The binder, an antibody Fv, covers a helical surface of the lysozyme inhibitor LprI-like N-terminal domain-containing protein from Gammaproteobacteria, where aromatic side chains lie near charged and polar ones. All structures and outcomes described here are computational predictions, and none comes from an assay.

Target sequence: MYKYLLILSMLPFWAAASDEPINCEQAYTTMDMNTCSAMELKAAQTEMSRYLEASLNQQADDPEVVESIKTAQKDWHNYYTSHCHSVYEKWREGTIRGVMFTSCKTELTKQRTHELWKNFLTFMDDSEPVLPEPEVNQ

Starting design: VH: EVQLQQSGAELVKPGASVKLSCKASGYPIIFQDIYWVKQRPGQGPEWIGEIYAVNGVTKFNEKFKSKATLTVDKSSSTAYIQLSSLTSEDSAVYYCSSPTVPDPSANSSGYWGQGTTLTVSS VL: DVVMTQTPKFLLVSAGDRVTITCKASQSIISSLAWYQQKPGQSPKLLIYYASMRHTGVPDRFTGSGYGTDFTFTISAVQAEDLAVYFCQQYNDDTWTFGGGTKLEIK

Backbone model:
């Protein structure tokens, strides 16, 4: 009796929690795909922040370069926001609209991380980079 | 520019539930992460959780997982926190917050609402 | 969970004094640390991010330093308008943890 009542009280799907772990390689439902794409975006954003911080620290003796990197990051963020809004609008008829928007953000974030690495965390003489080459999209 | 406008102060009785709002302007809320923070007088802030507005995905501080429910209404550009089974320990100022530009990491924030004071009084 | 231990809890200083506040993380957060100023009755205001980077419009007298677990926030010459509570925040993972705060008063 109580077990069935508890199950029924979970009808609001925004608040519903699954007892089973999400398998992101086999995510079929829109809810599972949304969860997995949000996790991937969060991981990509965290990685970009690590590479941005390393880039700023590598250039710390040159305030002009530091300020230029900050400006570029701000401009990149504005571009990434606008571009992924366009992807969101393109997918207005689909139930995967949120997944497509989120994946757009993830792709651009990974690309930006690689640009930071390439330009600020490598050396002309092929010395070991400050951080490993980051993974970019397939 | 993002602006976050929170609902007015609430006075409620123990055992009740309350729903506090956070309206975004400047950017559609659908494209934002909204963080919720609790601050009791004389104490540092506590993170409650976040909601990724485009798809409603949430993440909670384990301490608040059974206390708080986070939702977004896309049409009104408003995020909500619902607090259930209120006790005097829930009396606090509640803030909503969104990450800043130029730091897009979503893990730091320069945009804060003005806060909503919740008083739970018997 | 990352625990942020902030000291001191209270400072009473004169205008022009140098103020130092510390935060210690229970595990490495690299440089993912922010410092906030909160004036009475106001929401927090971001001062420092990435441990040492001043947010736009923040005066030069506010500085931050540190890496890993030990972080320092300094006001080089305190002014009357700096009366506030200051606290640190870690954001190294997908959670936020705050220090307990330091109340700064000017005599």
């Amino acid at each position: 009796m109580y077990k069935y009542l508890l199950i029924l009280s979970m009808l609001p799907f925004w608040a519903a929690a699954s007892d089973e772990p999400i398998n992101c390689e086999q995510a079929y439902t829109t809810m599972d795909m949304n969860t997995c794409s949000a996790m991937e975006l969060k991981a990509a954003q965290t990685e970009m922040s690590r590479y941005l911080e390393a880039s700023l620290n590598q250039q710390a003796d040159d305030p002009e370069v530091v300020e230029s990197i900050k400006t570029a990051q701000k401009d990149w963020h504005n571009y990434y926001t606008s571009h992924c809004h366009s992807v969101y609008e393109k997918w207005r008829e689909g139930t995967i609209r949120g997944v497509m928007f989120t994946s757009c953000k993830t792709e651009l974030t990974k690309q930006r991380t690689h640009e930071l690495w390439k330009n600020f965390l490598t050396f002309m003489d092929d010395s070991e980079p400050v951080l490993p080459e980051p993974e970019v999209n397939q | 520019e993002v602006q976050l406008q929170q609902s007015g102060a609430e006075l409620v009785k123990p055992g009740a539930s309350v729903k506090l709002s956070c309206k975004a302007s400047g950017y559609p809320i659908i494209f934002q992460d909204i963080y919720w923070v609790k601050q009791r007088p004389g104490q540092g802030p506590e993170w409650i959780g976040e909601i990724y507005a485009v798809n409603g995905v949430t993440k909670f501080n384990e301490k608040f997982k059974s206390k708080a429910t986070l939702t977004v209404d896309k049409s009104s550009s408003t995020a909500y926190i619902q607090l259930s089974s209120l006790t005097s320990e829930d009396s606090a100022v509640y803030y909503c917050s969104s990450p800043t530009v130029p730091d897009p990491s979503a893990n730091s924030s320069g945009y804060w609402g003005q806060g909503t004071t919740l008083t739970v009084s018997s | 969970d990352v625990v942020m231990t902030q000291t001191p809890k209270f400072l009473l200083v004169s205008a022009g004094d140098r103020v130092t506040i510390t935060c210690k993380a229970s595990q490495s957060i690299i440089s993912s640390l922010a410092w906030y100023q909160q004036k009475p009755g106001q929401s927090p205001k971001l001062l420092i991010y990435y441990a040492s980077m001043r947010h736009t419009g923040v005066p030069d007298r506010f500085t931050g330093s540190g890496y890993g677990t030990d972080f320092t926030f300094t006001i080089s010459a305190v002014q009357a308008e700096d009366l506030a509570v200051y606290f640190c925040q870690q954001y190294n993972d997908d959670t936020w943890t705050f220090g307990g705060g330091t109340k700064l008063e000017i005599k």

Numbering is sequential along each chain. Binder residues are labelled heavy or light, and all others belong to the target. Initially, heavy CDR-H1 and CDR-H2 cover Tyr88 and Phe101, heavy Asp33 and heavy Glu50 form salt bridges with Lys42, and the light chain reaches Ser49 and Glu53. The starting design is the first running best.

## Candidate 1

The edits are heavy phenylalanine 31 to tyrosine and heavy asparagine 55 to histidine. The phenylalanine lies against His85, Tyr88 and Phe101, while the asparagine hydrogen-bonds to the Asn34 backbone.

The candidate ranks lower and is dropped. The model cannot place it reliably, so its contacts are unknown. Either the added hydroxyl or the bulkier histidine may fit poorly.

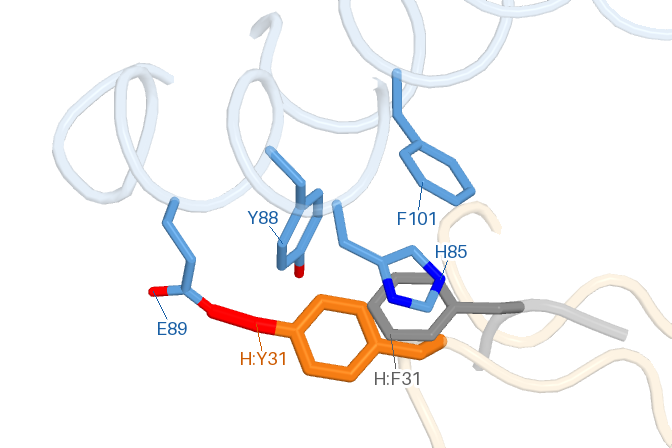
Heavy phenylalanine 31 to tyrosine near His85, Tyr88 and Phe101, with the old side chain gray, the new one orange and target residues blue. These views use one predicted model apiece and draw its polar contacts as dashes; a bond that most other predictions lack is treated as absent in the text.

## Candidate 2

Two CDR-H3 edits convert heavy proline 104 to glycine and heavy alanine 106 to proline. The original proline rests on His77, and the alanine grazes Gln45.

The pair is predicted to improve binding and becomes the running best. Heavy Gly104 only brushes Met48 and Gln73, but heavy Pro106 settles against Gln45 and Ser49. Moving the rigid ring along the loop may suit the helical surface better, although neither edit is tested alone.

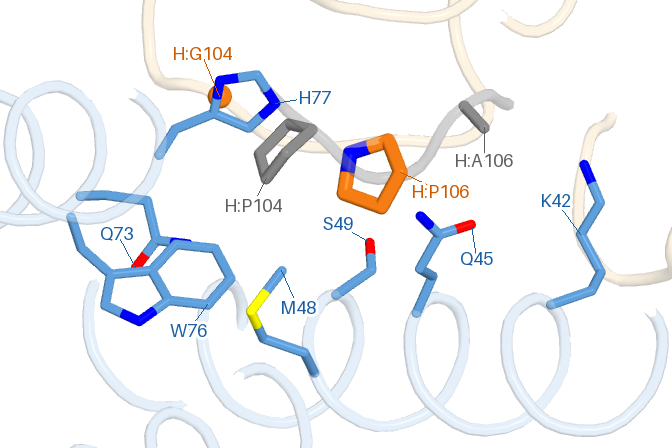
Heavy proline 104 to glycine and heavy alanine 106 to proline, with Gln45, Ser49 and His77.

## Candidate 3

This candidate changes heavy aspartate 103 to tyrosine and light arginine 54 to methionine. The aspartate contacts Lys70, which the arginine only skims.

By the model, it is less likely to bind, and it is set aside. Heavy Tyr103 lies on Gln73 and Lys74, while light Met54 finds no lasting partner. Removing a negative charge beside the target's lysines may cost more than the ring contributes.

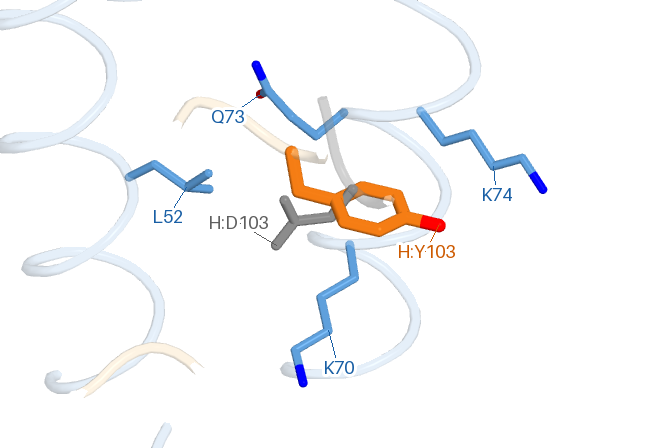
Heavy aspartate 103 to tyrosine, with Lys70, Gln73 and Lys74.

## Candidate 4

The edits are heavy isoleucine 30 to threonine and heavy tyrosine 52 to phenylalanine. The isoleucine touches Tyr88. The tyrosine sits against Ala38, Leu41 and Thr102 and hydrogen-bonds to the last.

The result ranks lower, leaving candidate 2 in place. Heavy Thr30 still meets Tyr88, but heavy Phe52 contacts Ala38 and Lys42 and has no hydroxyl to offer Thr102. That missing bond is a plausible cause, as is the greater polarity of threonine against an aromatic ring.

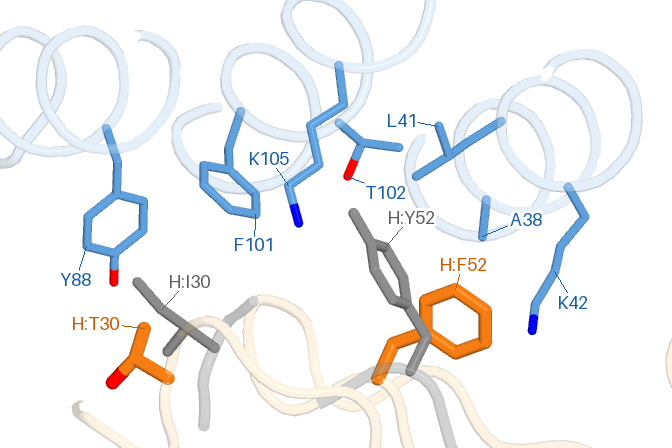
Heavy tyrosine 52 to phenylalanine and heavy isoleucine 30 to threonine, with Ala38, Tyr88 and Thr102.

## Candidate 5

Here the edits are heavy tyrosine 35 to tryptophan, heavy tyrosine 52 to alanine and light arginine 54 to glycine. The tyrosines hydrogen-bond to Lys42 and Thr102, respectively, and the arginine grazes Lys70.

Together they are predicted to impair binding and are discarded. The binder shifts, neither new heavy residue holds a contact, and light Gly54 only brushes Lys74. Losing the ring and hydroxyl of heavy Tyr52 probably contributes.

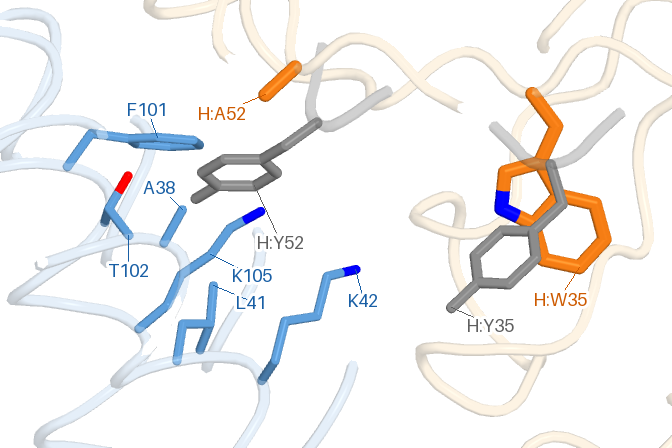
Heavy tyrosine 52 to alanine and heavy tyrosine 35 to tryptophan, with Ala38, Lys42 and Thr102.

## Candidate 6

The edits take heavy valine 57 to alanine and heavy asparagine 107 to aspartate. The valine covers Asn34, Thr35 and Ala38, and the asparagine hydrogen-bonds to Thr46.

This design ranks below the running best and is not kept. In a shifted pose, heavy Asp107 forms a salt bridge with Lys42, while heavy Ala57 scarcely reaches the valine's partners. The new charge pair apparently fails to offset the reduced nonpolar contact or the repositioning.

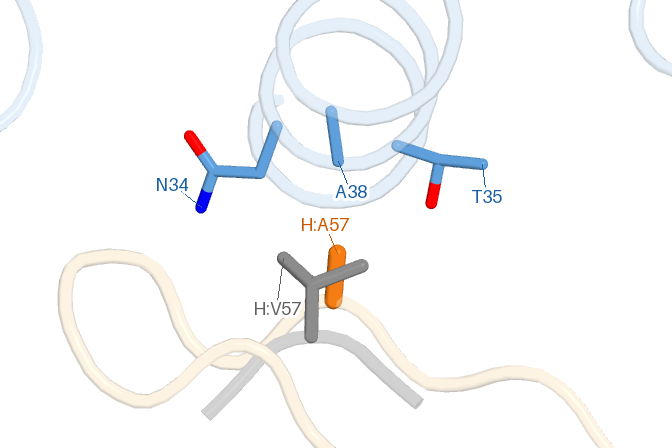
Heavy valine 57 to alanine, with Asn34, Thr35 and Ala38.

## Candidate 7

This candidate carries heavy valine 54 to tryptophan and heavy aspartate 103 to arginine. The valine nestles against Tyr88 and Phe101, and the aspartate meets Lys70.

The model finds it far less likely to bind, and it is dropped. No dependable pose emerges. Tryptophan may overfill the space beside the aromatics, and arginine may be repelled by the lysines.

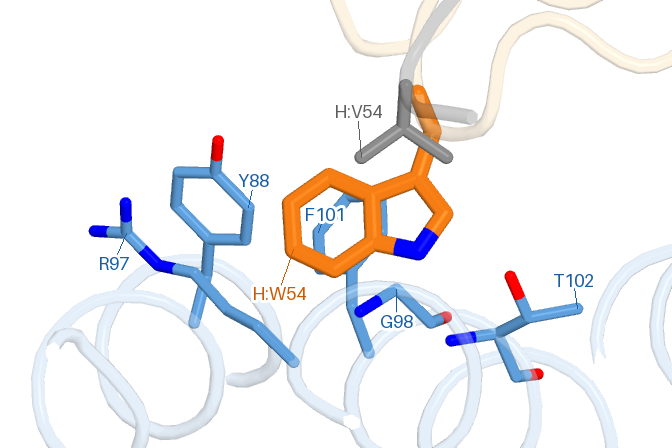
Heavy valine 54 to tryptophan near Tyr88 and Phe101, with the variant laid onto the earlier design's pose.

## Candidate 8

The edits are heavy isoleucine 30 to valine, heavy proline 102 to threonine and light serine 32 to aspartate. The isoleucine contacts Tyr88, the proline grazes Lys74, and the serine has no steady partner.

The combination ranks higher and replaces candidate 2 as the running best. Heavy Val30 keeps Tyr88, heavy Thr102 brushes Lys74, His77 and Asn78, and light Asp32 hydrogen-bonds to Ser49. As the binder shifts, the heavy Gly104 backbone bonds to His77, heavy Val54 gains Gly98, and heavy Asp33 loses its salt bridge with Lys42. The new hydrogen bonds may explain the gain, which cannot be assigned to one edit.

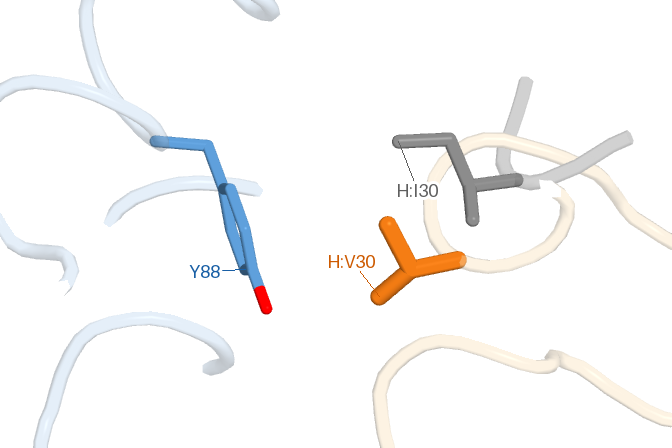
Heavy isoleucine 30 to valine, beside Tyr88.

## Candidate 9

The changes are heavy asparagine 55 to arginine and light isoleucine 30 to tyrosine. The asparagine touches Asn34, while the isoleucine lies along Arg50 and Glu53.

They are predicted to impair binding greatly and are not retained. The binder's placement is uncertain. Both replacements are larger, so crowding at either site is possible.

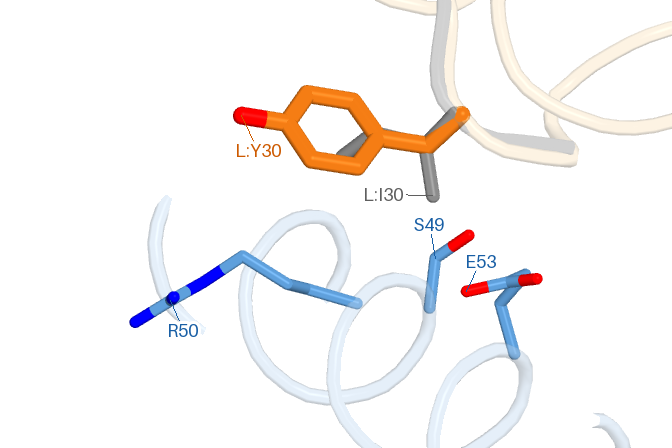
Light isoleucine 30 to tyrosine near Arg50 and Glu53, with the variant laid onto the earlier design's pose.

## Candidate 10

The edits are heavy phenylalanine 31 to asparagine and light isoleucine 30 to aspartate. The phenylalanine contacts His85, Tyr88 and Phe101, and the isoleucine contacts Arg50 and Glu53.

The candidate ranks far lower and is discarded. It yields no trustworthy pose, and both edits replace hydrophobic surface with polar groups. Taken with candidate 1, this suggests that the aromatic patch prefers a wholly nonpolar ring.

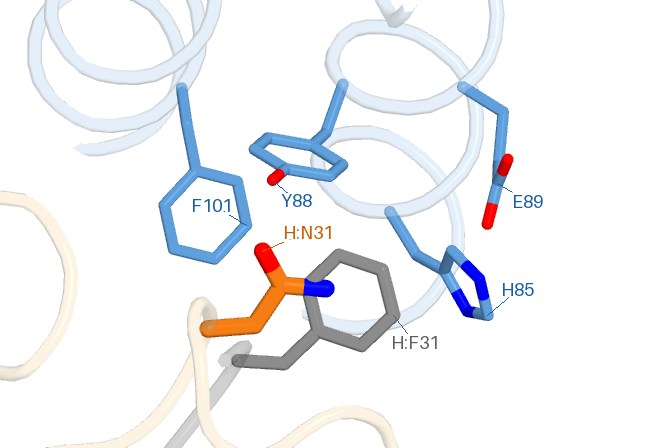
Heavy phenylalanine 31 to asparagine near His85, Tyr88 and Phe101, with the variant laid onto the earlier design's pose.

## Candidate 11

This design combines heavy valine 57 to threonine, heavy glycine 104 to threonine and light aspartate 32 to glutamine. The valine touches Asn34 and Thr35, the glycine backbone bonds to His77, and the aspartate bonds to Ser49.

It is much less likely to bind, by the model, so candidate 8 stands. The pose moves, neither threonine holds a contact, and light Gln32 only skims Glu53. Heavy Asp33 regains Lys42, but the losses at all the edited sites probably outweigh that salt bridge.

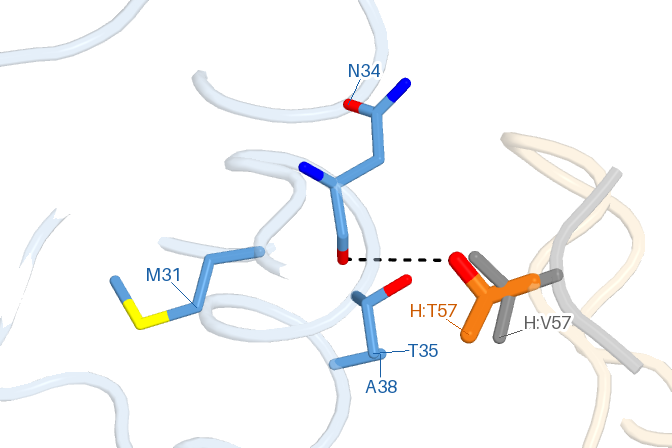
Heavy valine 57 to threonine, with Asn34, Thr35 and Ala38.

## Candidate 12

The edits are heavy valine 54 to phenylalanine and light isoleucine 30 to aspartate. The valine fits against Tyr88, Gly98 and Phe101, and the isoleucine against Arg50 and Glu53.

This pair ranks far below the running best and is dropped. The model settles on no reliable arrangement. As with tryptophan, the ring may be too large, although light Asp30, shared with candidate 10, could account for the decline itself.

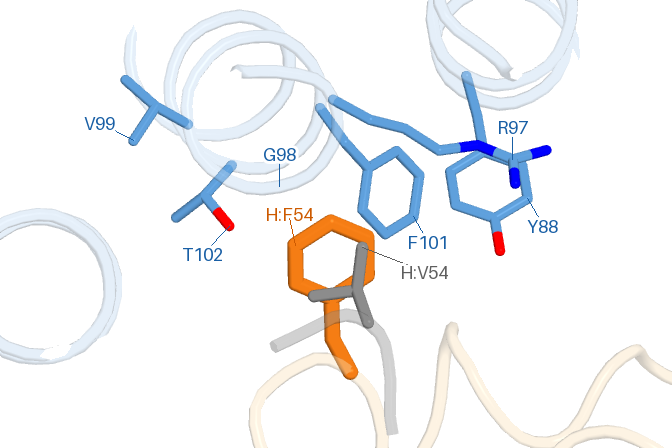
Heavy valine 54 to phenylalanine, with Tyr88, Gly98 and Phe101.

## Candidate 13

Here the edits are heavy valine 101 to threonine and light asparagine 92 to threonine. The valine rests on Thr81, and the asparagine grazes Lys42 and Thr46.

Predicted binding is essentially unchanged, and candidate 8 remains the running best. Heavy Thr101 retains Thr81, probably because threonine resembles valine in shape, while light Thr92 only brushes Lys42.

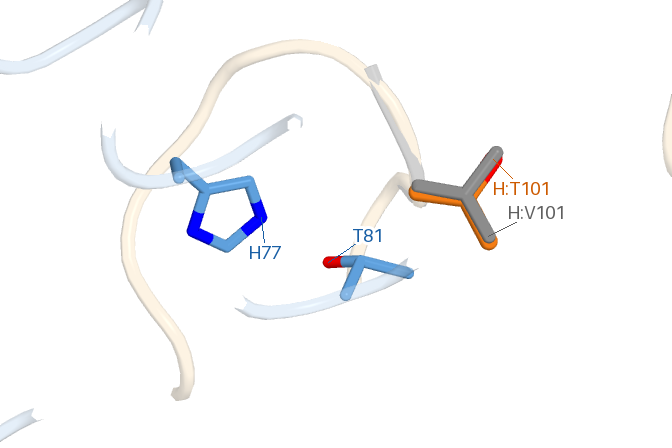
Heavy valine 101 to threonine, with His77 and Thr81.

## Candidate 14

The edits are heavy valine 57 to threonine, heavy aspartate 103 to phenylalanine and light arginine 54 to glutamine. The valine contacts Asn34 and Thr35. The aspartate touches Lys74, to which the arginine's backbone hydrogen-bonds.

The set is predicted to impair binding severely and is not carried forward. Without a credible pose, contacts cannot explain the result. Each position has also been altered in earlier lower-ranking candidates, so the cause remains ambiguous.

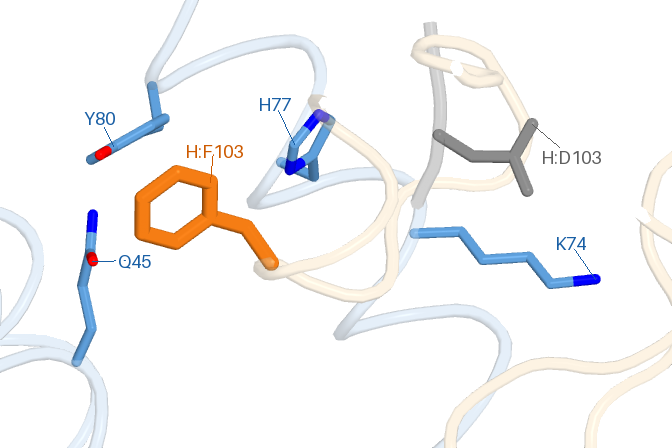
Heavy aspartate 103 to phenylalanine near Lys74 and His77, with the variant laid onto the earlier design's pose.

## Candidate 15

Adjacent CDR-H3 edits change heavy threonine 100 to serine and heavy valine 101 to proline. The threonine's backbone hydrogen-bonds to His77, and the valine lies on Thr81.

The model judges this candidate more likely to bind, making it the running best. Heavy Ser100 only grazes His77, but the heavy Pro101 backbone bonds to Thr81. Heavy Thr102 now rests on Asn78, and heavy Asp103 forms a salt bridge with Lys74. Proline may hold the loop in a shape that presents these neighbours well, though the serine could also contribute.

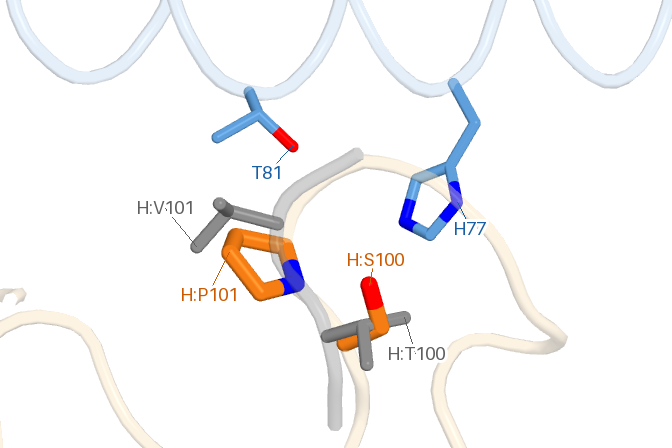
Heavy valine 101 to proline and heavy threonine 100 to serine, with His77 and Thr81.

## Final design

Candidate 15, which accumulates the edits of candidates 2, 8 and 15, is the overall best. It ranks far above the starting design, and its interface is modelled with confidence.

Final sequence: VH: EVQLQQSGAELVKPGASVKLSCKASGYPIVFQDIYWVKQRPGQGPEWIGEIYAVNGVTKFNEKFKSKATLTVDKSSSTAYIQLSSLTSEDSAVYYCSSPSPTDGSPNSSGYWGQGTTLTVSS VL: DVVMTQTPKFLLVSAGDRVTITCKASQSIISDLAWYQQKPGQSPKLLIYYASMRHTGVPDRFTGSGYGTDFTFTISAVQAEDLAVYFCQQYNDDTWTFGGGTKLEIK

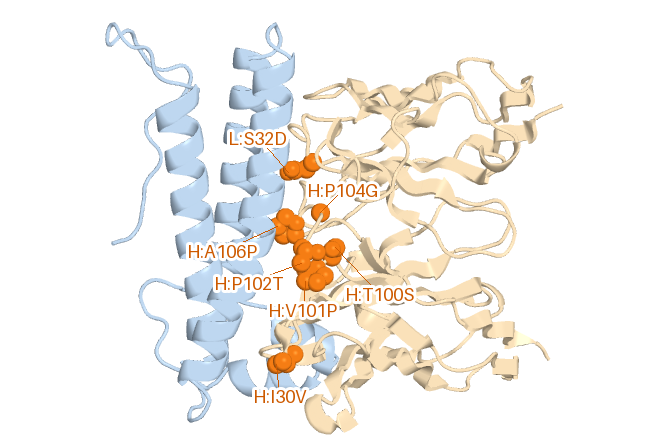
The final complex, with the target pale blue, the binder pale orange and side chains that differ from the start as orange spheres.

## What the predictions favor

Because edits come in groups, preferences at single positions are inferences. Around Tyr88 and Phe101, the predictions favor a nonpolar ring at heavy 31 and compact hydrophobic residues at heavy 30 and 54. Heavy Tyr52 supplies a ring for Ala38 and a hydroxyl for Thr102, while heavy Asn55 and heavy Val57 cover Asn34.

In CDR-H3, they favor prolines at heavy 101 and 106, glycine at heavy 104 for a backbone bond to His77, and aspartate at heavy 103 facing Lys74. The light chain contributes hydrophobic Ile30 against target Arg50 and Glu53, Asp32 bonded to target Ser49, and CDR-L2 contacts with target Lys70 and Lys74, including a backbone bond from light Arg54.

Changes to avoid include added bulk at heavy 54 or 55, polar groups at heavy 31, smaller or more polar residues at heavy 57, loss of the hydroxyl at heavy 52 or the charge at heavy 103, and tyrosine or aspartate at light 30. Salt bridges with Lys42 appear dispensable, since the final design ranks highest without them.